Shaping a nanobody against a mycobacterial GntR domain

A helical surface that mixes charged, polar and greasy side chains poses a double problem: a binder must cover the hydrophobic patches while giving partners to the polar groups it takes out of water. Here that surface belongs to a GntR C-terminal domain-containing protein from Mycobacterium, and the binder is a nanobody.

Target: MTKRDLADVANVQAHVGGELAARAAISISDQQLRGLRQIQAQLEEAYAADDDERTVQLNHEFHRAINIAADSPKLAQLMSQITRYAPESVFPSIEHWPARAIKHHRRILSALAKHDDKLARAAMADHLAASAIPLIDHLIARGVVAEGGALGTSRPGRS

Starting nanobody: QVQLVESGGGSVQAGGSLRLSCAASGRTFSKLDMAWFRQAPGKERENVAVIGTTGIVTYYAESVKGRFTISRDNAKNTVYLQMNSLKPEDTAVYYCAAAYSNPFVWVLSEEYSYWGQGTQVTVSS

In silico complex, binder last:
Amino acid sequence: MTKRDLADVANVQAHVGGELAARAAISISDQQLRGLRQIQAQLEEAYAADDDERTVQLNHEFHRAINIAADSPKLAQLMSQITRYAPESVFPSIEHWPARAIKHHRRILSALAKHDDKLARAAMADHLAASAIPLIDHLIARGVVAEGGALGTSRPGRS
Amino acid sequence: QVQLVESGGGSVQAGGSLRLSCAASGRTFSKLDMAWFRQAPGKERENVAVIGTTGIVTYYAESVKGRFTISRDNAKNTVYLQMNSLKPEDTAVYYCAAAYSNPFVWVLSEEYSYWGQGTQVTVSS
């Protein structure tokens, strides 16, 4: 997998993720919004406490809550398939990523609360696109993505 | 590594209630998304309900929405399924399932890594 392949995947993620957020904005209930605000508050607390594992868990819950409100399980399945190249457990180790994600989450929440599908689409697409660049750089720096299919590029058996 | 054990199944008349429990082993329960699936004879396994790691976010299949409630107690490492207004169509083996959190998938059984042995629920008319 090359850097271009990752950028192509990231662009598809931004488009599909934006569509899910737009659908969520149309359908989201007041109860779902209250739950999403609760998740975001806990996420900001976890980040402030340097609790990386909880930060990842709450980021997952934030996006899951939106994807459930979108009620588009086949579209979400497509997102799951294209996302597996970058396990989300690495995001807190990328410098400043949680702070950037928090800002984007606040914009997404505002759009959802207004039921503004156009703003929700743009805010989610921006969030996913902005997250992709430092993730791709991180994967390249780790040697995970330098050459797709190259033999002997990784060391097996290290715990 | 994670073992799941369901309980609370049995036979009940239509309109009745049952509460299923699923006890999980280990210290990782708080990191797991939990779900209930069911499988009737000759049918594919289907998702019934999902609950996220924090308990805040839930999902229900349309066929059970308003009748079933999923909940979790992280202190007891247990997930529950309260099943009210049961119908003969709810007859199935019910499975508890777990996966490390994934924000995009909640209904696909292949995304769940850990499974219980199942508990039979039979609803007679």

All structures and binding effects are computed, not measured. Numbering runs sequentially along each chain and follows no antibody scheme. Mutated residues belong to the binder, and the partners they contact belong to the target. Each design is compared with the template, the best design so far.

The first design is p.Asp33Tyr, in CDR1. Asp33 lies against target Arg64 and forms a salt bridge with it, although it also sits near the like-charged Glu61. If this mutation is made, the nanobody is predicted to bind far worse. No reliable binding mode emerges, which suggests that the salt bridge outweighs the nearby repulsion. Asp33 stays.

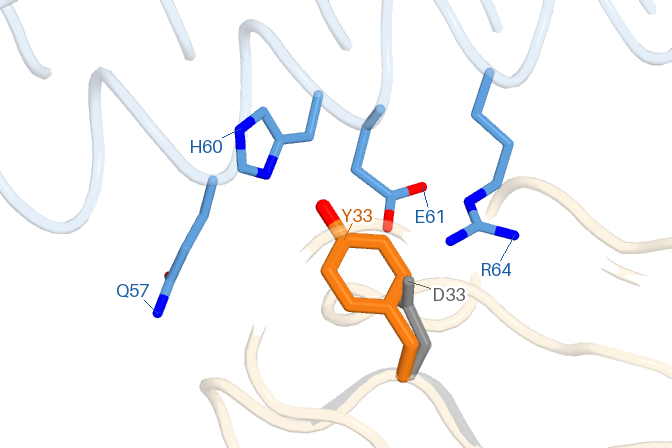
The p.Asp33Tyr site, with the old side chain gray, the new one orange, and target Gln57, His60, Glu61 and Arg64 blue. These views use one predicted model apiece and draw its polar contacts as dashes; the text goes by what most predictions agree on, which may be fewer bonds.

Next is p.Asp33Arg + p.Asn102Asp + p.Val107Met. Besides the Asp33 bridge, this involves CDR3, where Asn102 has a backbone hydrogen bond with Arg64 and Val107 grazes Pro73. Should these mutations be made, predicted recognition deteriorates sharply. The complex cannot be modelled confidently. Arginine facing Arg64 is a plausible cause, though it is not tested alone.

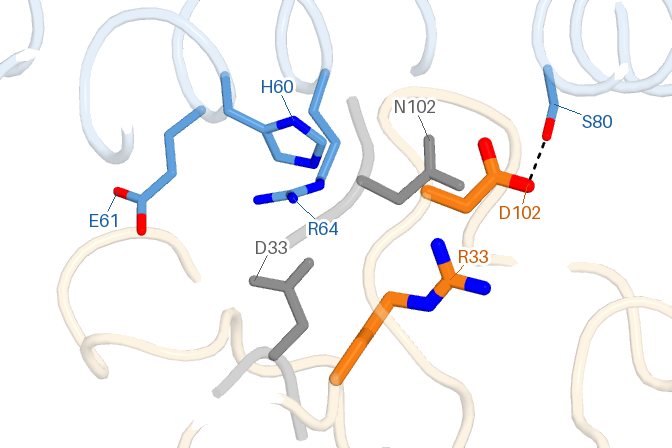
The p.Asp33Arg and p.Asn102Asp sites, with target His60, Glu61, Arg64 and Ser80.

The mutation p.Glu110Lys reverses the charge of a CDR3 residue with no lasting target contact. Judged against the template, the modelled hold is firmer. Lys110 only brushes Gln77 and Gln81, and binder Asn102 loses its bond with Arg64, so the contacts do not explain the gain. This design becomes the template.

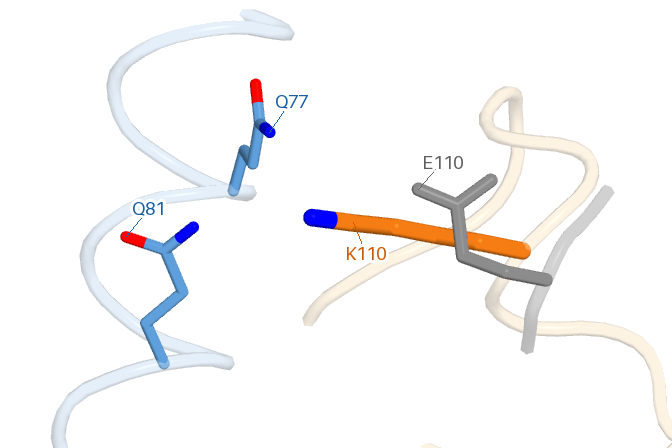
The p.Glu110Lys site, with target Gln77 and Gln81.

In p.Phe104Thr + p.Leu108Phe + p.Tyr112Arg, all in CDR3, Phe104 starts against Met79, Ser80 and Val90, Leu108 against Gln77, and Tyr112 just within reach of Arg64. Predicted engagement wanes steeply. With no dependable structure to inspect, the loss of hydrophobic bulk at 104 is only a suspect.

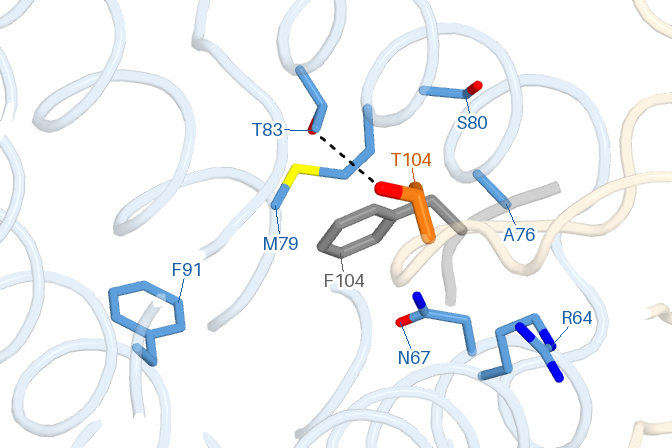
The p.Phe104Thr site, with target residues including Met79, Ser80, Thr83 and Phe91.

In CDR2, p.Val57Lys replaces a valine resting on target Ala65. With this mutation, the nanobody is expected to bind far worse. Its placement becomes uncertain, probably because a long, charged side chain fits poorly into a close nonpolar contact.

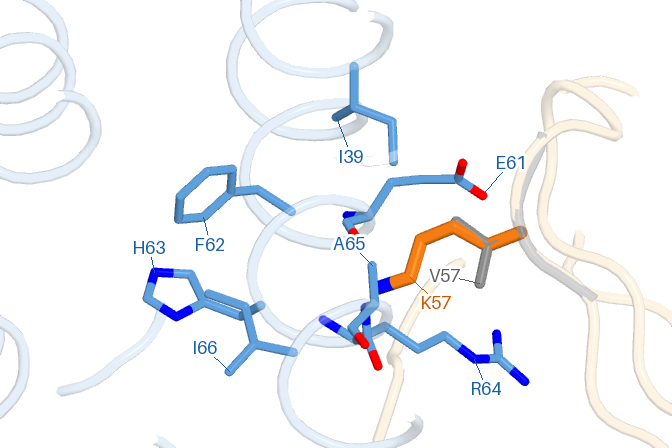
The p.Val57Lys site, with target residues including Ile39, Glu61, Arg64 and Ala65.

Nearby, p.Tyr59Asp changes a residue lying against target Ile68. Should it be made, computed recognition deteriorates. Asp59 still meets Ile68, and binder Thr54 gains a backbone hydrogen bond with Glu61, but a carboxylate is presumably a poorer cover for isoleucine than an aromatic ring.

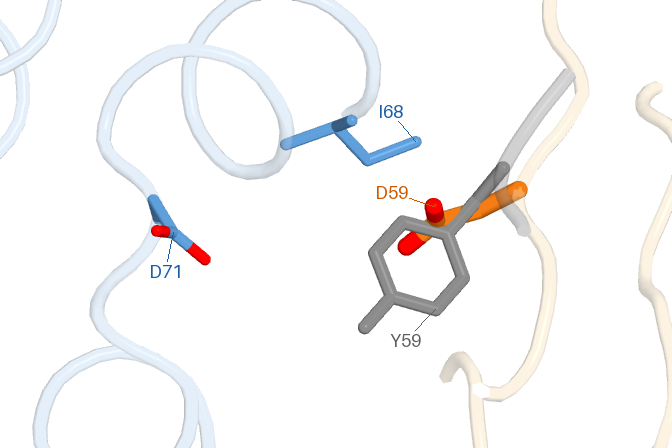
The p.Tyr59Asp site, with target Ile68 and Asp71.

The design p.Thr53Ile + p.Ser101Gln + p.Val105Ala spans CDR2 and CDR3. Thr53 hydrogen-bonds to Glu61 through side chain and backbone, Ser101 rests on His60, and Val105 skims Arg64 and Ser80. Against the template, the predicted hold is firmer. Ile53 keeps the backbone bond and leans on Gln57. Gln101 contacts His60 and Gln57, hydrogen-bonding to the latter's backbone, while Ala105 settles against Ser80. Better coverage of target Gln57 may help, but no single mutation can take the credit. All three are carried forward.

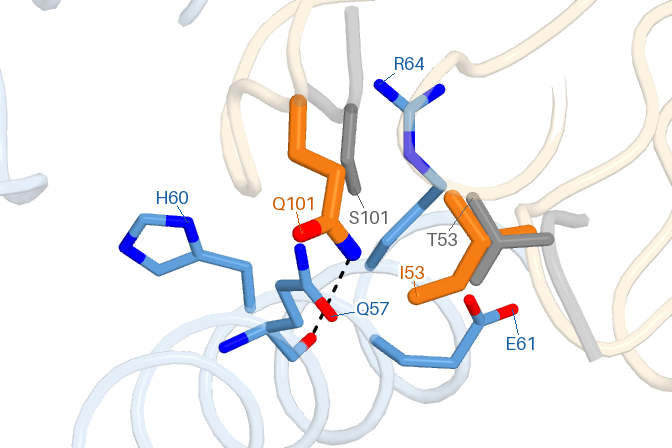
The p.Thr53Ile and p.Ser101Gln sites, with target Gln57, His60, Glu61 and Arg64.

With p.Asp33Leu + p.Asn102Leu + p.Ala105Pro, the contacts concerned are the Asp33 bridge and Asn102 backbone bond to Arg64, and Ala105 against Ser80. Modelled engagement wanes greatly. Leu33 touches Arg64 but cannot pair with its charge, and Leu102 and Pro105 make only glancing contacts. Packing elsewhere loosens, despite a new salt bridge from binder Glu111 to Arg84. Arg64 seems to need polar partners.

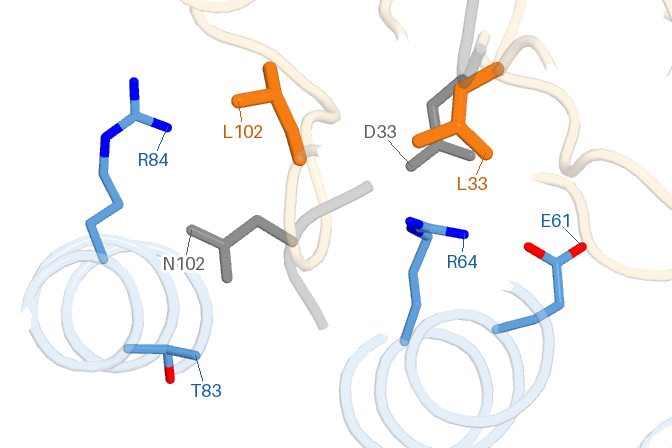
The p.Asp33Leu and p.Asn102Leu sites, with target Glu61, Arg64, Thr83 and Arg84.

Next comes p.Thr58Ser + p.Pro103Gly + p.Leu108His. Thr58 and Leu108 lightly touch Ile68 and Gln77 respectively, while Pro103 sits against His60 and His63 and has a backbone hydrogen bond with Asn67. If these mutations are made, predicted binding is far worse. Gly103 has only a backbone bond with His60, Ser58 changes little, and His108 hydrogen-bonds to Gln77. Losing proline's packing and rigidity may outweigh the added bonds.

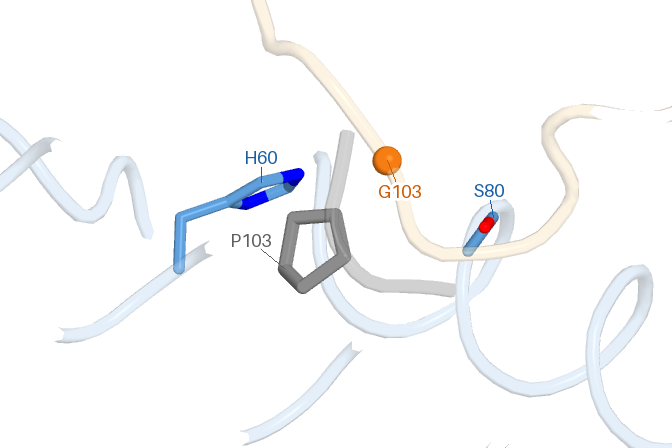
The p.Pro103Gly site, with target His60 and Ser80.

Alone, p.Phe104Thr replaces a ring that in this template lies against Asn67, Met79 and Thr83. Should it be made, recognition is expected to deteriorate. Thr104 merely grazes His60, Ser80 and Arg84, and binder Pro103 loses His63 and Asn67. The ring apparently helps seat its neighbour too.

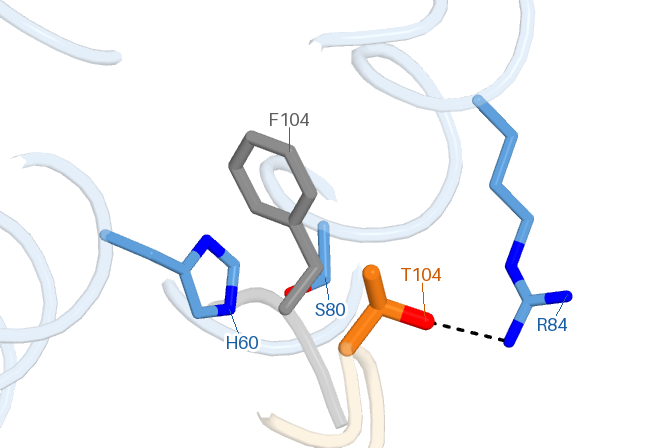
The p.Phe104Thr site, with target His60, Ser80 and Arg84.

The single mutation p.Asn102Asp puts a charge on the residue that has a backbone bond with Arg64. The computed hold is neither clearly firmer nor looser than the template's. Asp102 hydrogen-bonds to Ser80 instead, seemingly an even trade between similarly shaped residues. The template keeps Asn102.

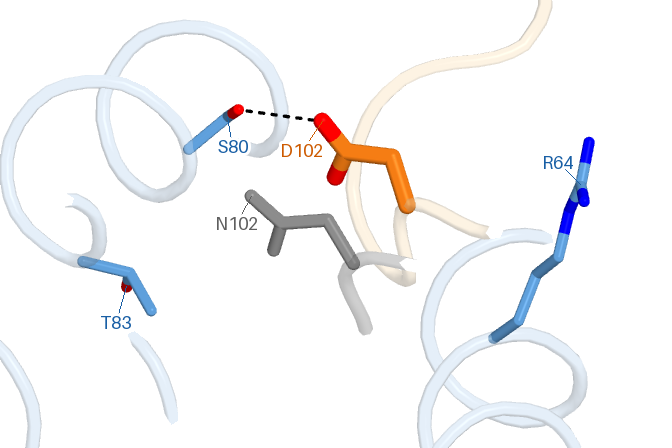
The p.Asn102Asp site, with target Arg64, Ser80 and Thr83.

In p.Leu108Trp, the original leucine scarcely reaches Gln77. Predicted engagement intensifies. Trp108 lies against both Lys74 and Gln77, its broad ring probably covering the carbon-rich stems of these polar side chains. The mutation joins the template.

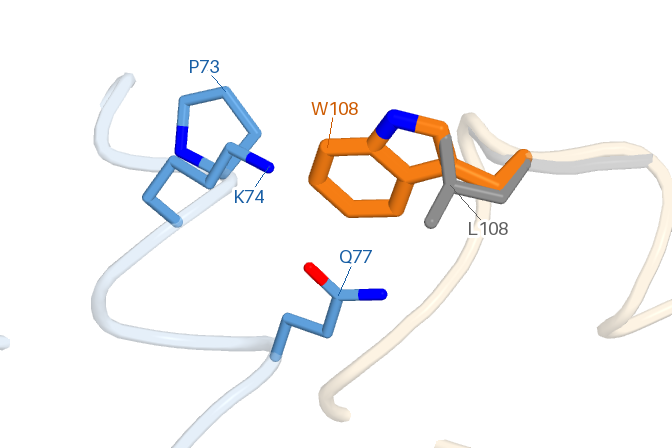
The p.Leu108Trp site, with target Pro73, Lys74 and Gln77.

The next design is p.Phe104Thr + p.Val107Phe + p.Glu111Asp. Phe104 now nestles among Leu20, Asn67, Ala76, Met79, Ser80, Thr83, Val90 and Phe91, while Val107 brushes Pro73 and Glu111 skims Gln77 and Arg84. If these mutations are made, the nanobody is predicted to bind worse. It shifts on the target, with Thr104 against Ser80 and Arg84, Phe107 against Ala76 and Gln77, and Asp111 lacking a stable partner. The added ring apparently cannot replace the one withdrawn from the pocket.

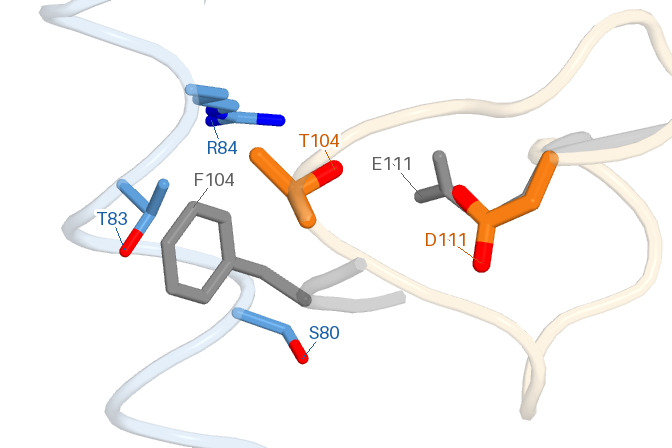
The p.Phe104Thr and p.Glu111Asp sites, with target Ser80, Thr83 and Arg84.

On this same template, p.Phe104Thr alone changes only the pocket residue. Should it be made, modelled recognition deteriorates severely. Thr104 contacts Met79 and Ser80 and hydrogen-bonds to the Ser80 backbone, but no longer packs with Leu20, Val90 or Phe91. A polar bond seems poor compensation for that hydrophobic burial.

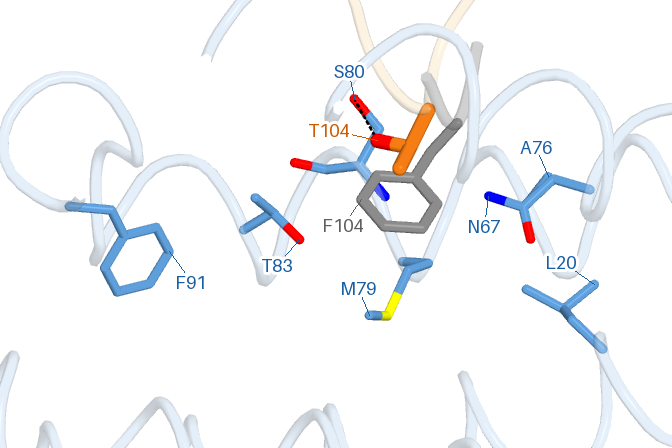
The p.Phe104Thr site, with target residues including Leu20, Met79, Ser80 and Phe91.

The mutation p.Asn102Gly removes the side chain from a residue now hydrogen-bonded to Ser80 as well as Arg64. Judged against the template, the predicted hold is far looser. Gly102 makes a backbone bond with His60 instead, binder Pro103 comes away from His60 and His63, and binder Asp33 loses its packing with Arg64. Since aspartate was tolerated, a short polar side chain probably helps organize this loop.

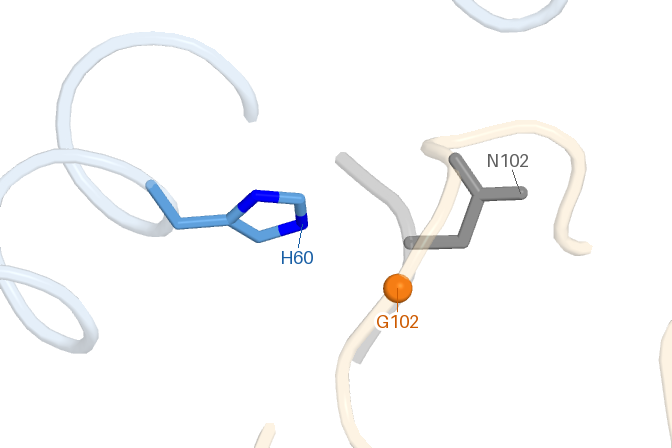
The p.Asn102Gly site, with target His60.

With p.Phe104Ile, a branched hydrophobic side chain replaces the ring in the pocket around Met79. Computed engagement wanes sharply. Ile104 retains Ala76, Met79, Ser80 and Thr83 but loses Leu20, Asn67, Val90 and Phe91, and binder Asn102 loses its Ser80 bond. Greasiness alone appears insufficient without the ring's reach and shape.

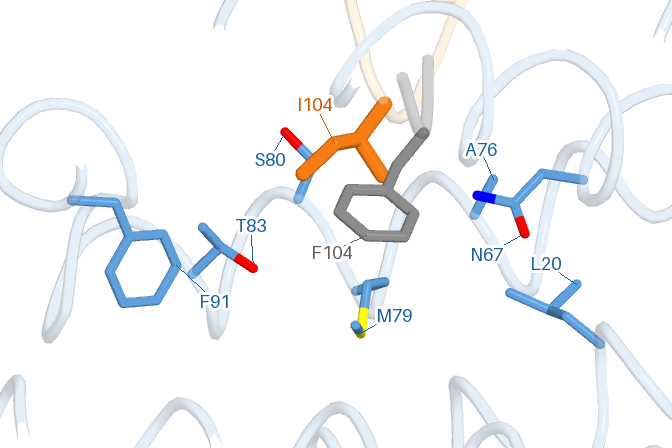
The p.Phe104Ile site, with target residues including Leu20, Met79, Thr83 and Phe91.

In p.Ala105Gly, the alanine being replaced lightly touches Arg64 and Ser80. If this mutation is made, the nanobody is expected to bind about equally well. Gly105 gains a backbone hydrogen bond with Arg64, and binder Thr54 gains one with Glu61, perhaps offsetting the lost methyl group. Ala105 stays.

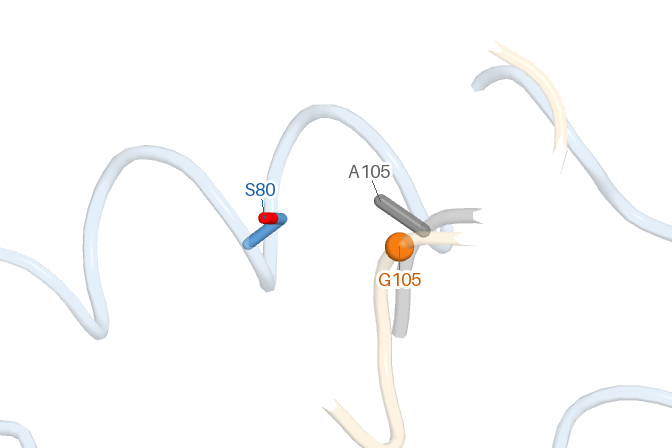
The p.Ala105Gly site, with target Ser80.

The best design overall carries p.Thr53Ile + p.Ser101Gln + p.Val105Ala + p.Leu108Trp + p.Glu110Lys. Its interface is modelled confidently, and it is predicted to bind far better than the starting nanobody.

Final nanobody: QVQLVESGGGSVQAGGSLRLSCAASGRTFSKLDMAWFRQAPGKERENVAVIGITGIVTYYAESVKGRFTISRDNAKNTVYLQMNSLKPEDTAVYYCAAAYQNPFAWVWSKEYSYWGQGTQVTVSS

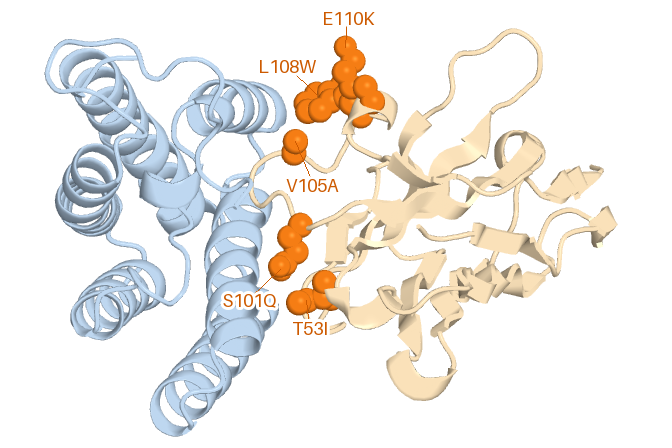
The final complex, with the target pale blue, the binder pale orange, and side chains that differ from the start as orange spheres.

The predictions favor a binder that places Phe104 in the target pocket lined by Leu20, Met79, Val90 and Phe91, supported by a short polar residue at 102 and probably by Pro103. They favor Asp33 opposite target Arg64, a compact nonpolar Val57 against target Ala65, and aromatic cover from Tyr59 over target Ile68 and Trp108 over target Lys74 and Gln77. Binder Ile53, Gln101 and a small residue at 105 are favored as a group, and Lys110 for reasons the contacts leave unclear. They disfavor removing the acid at 33, shrinking the ring at 104, putting glycine at 102 and possibly 103, and bringing charge into the nonpolar contacts at binder positions 57 and 59.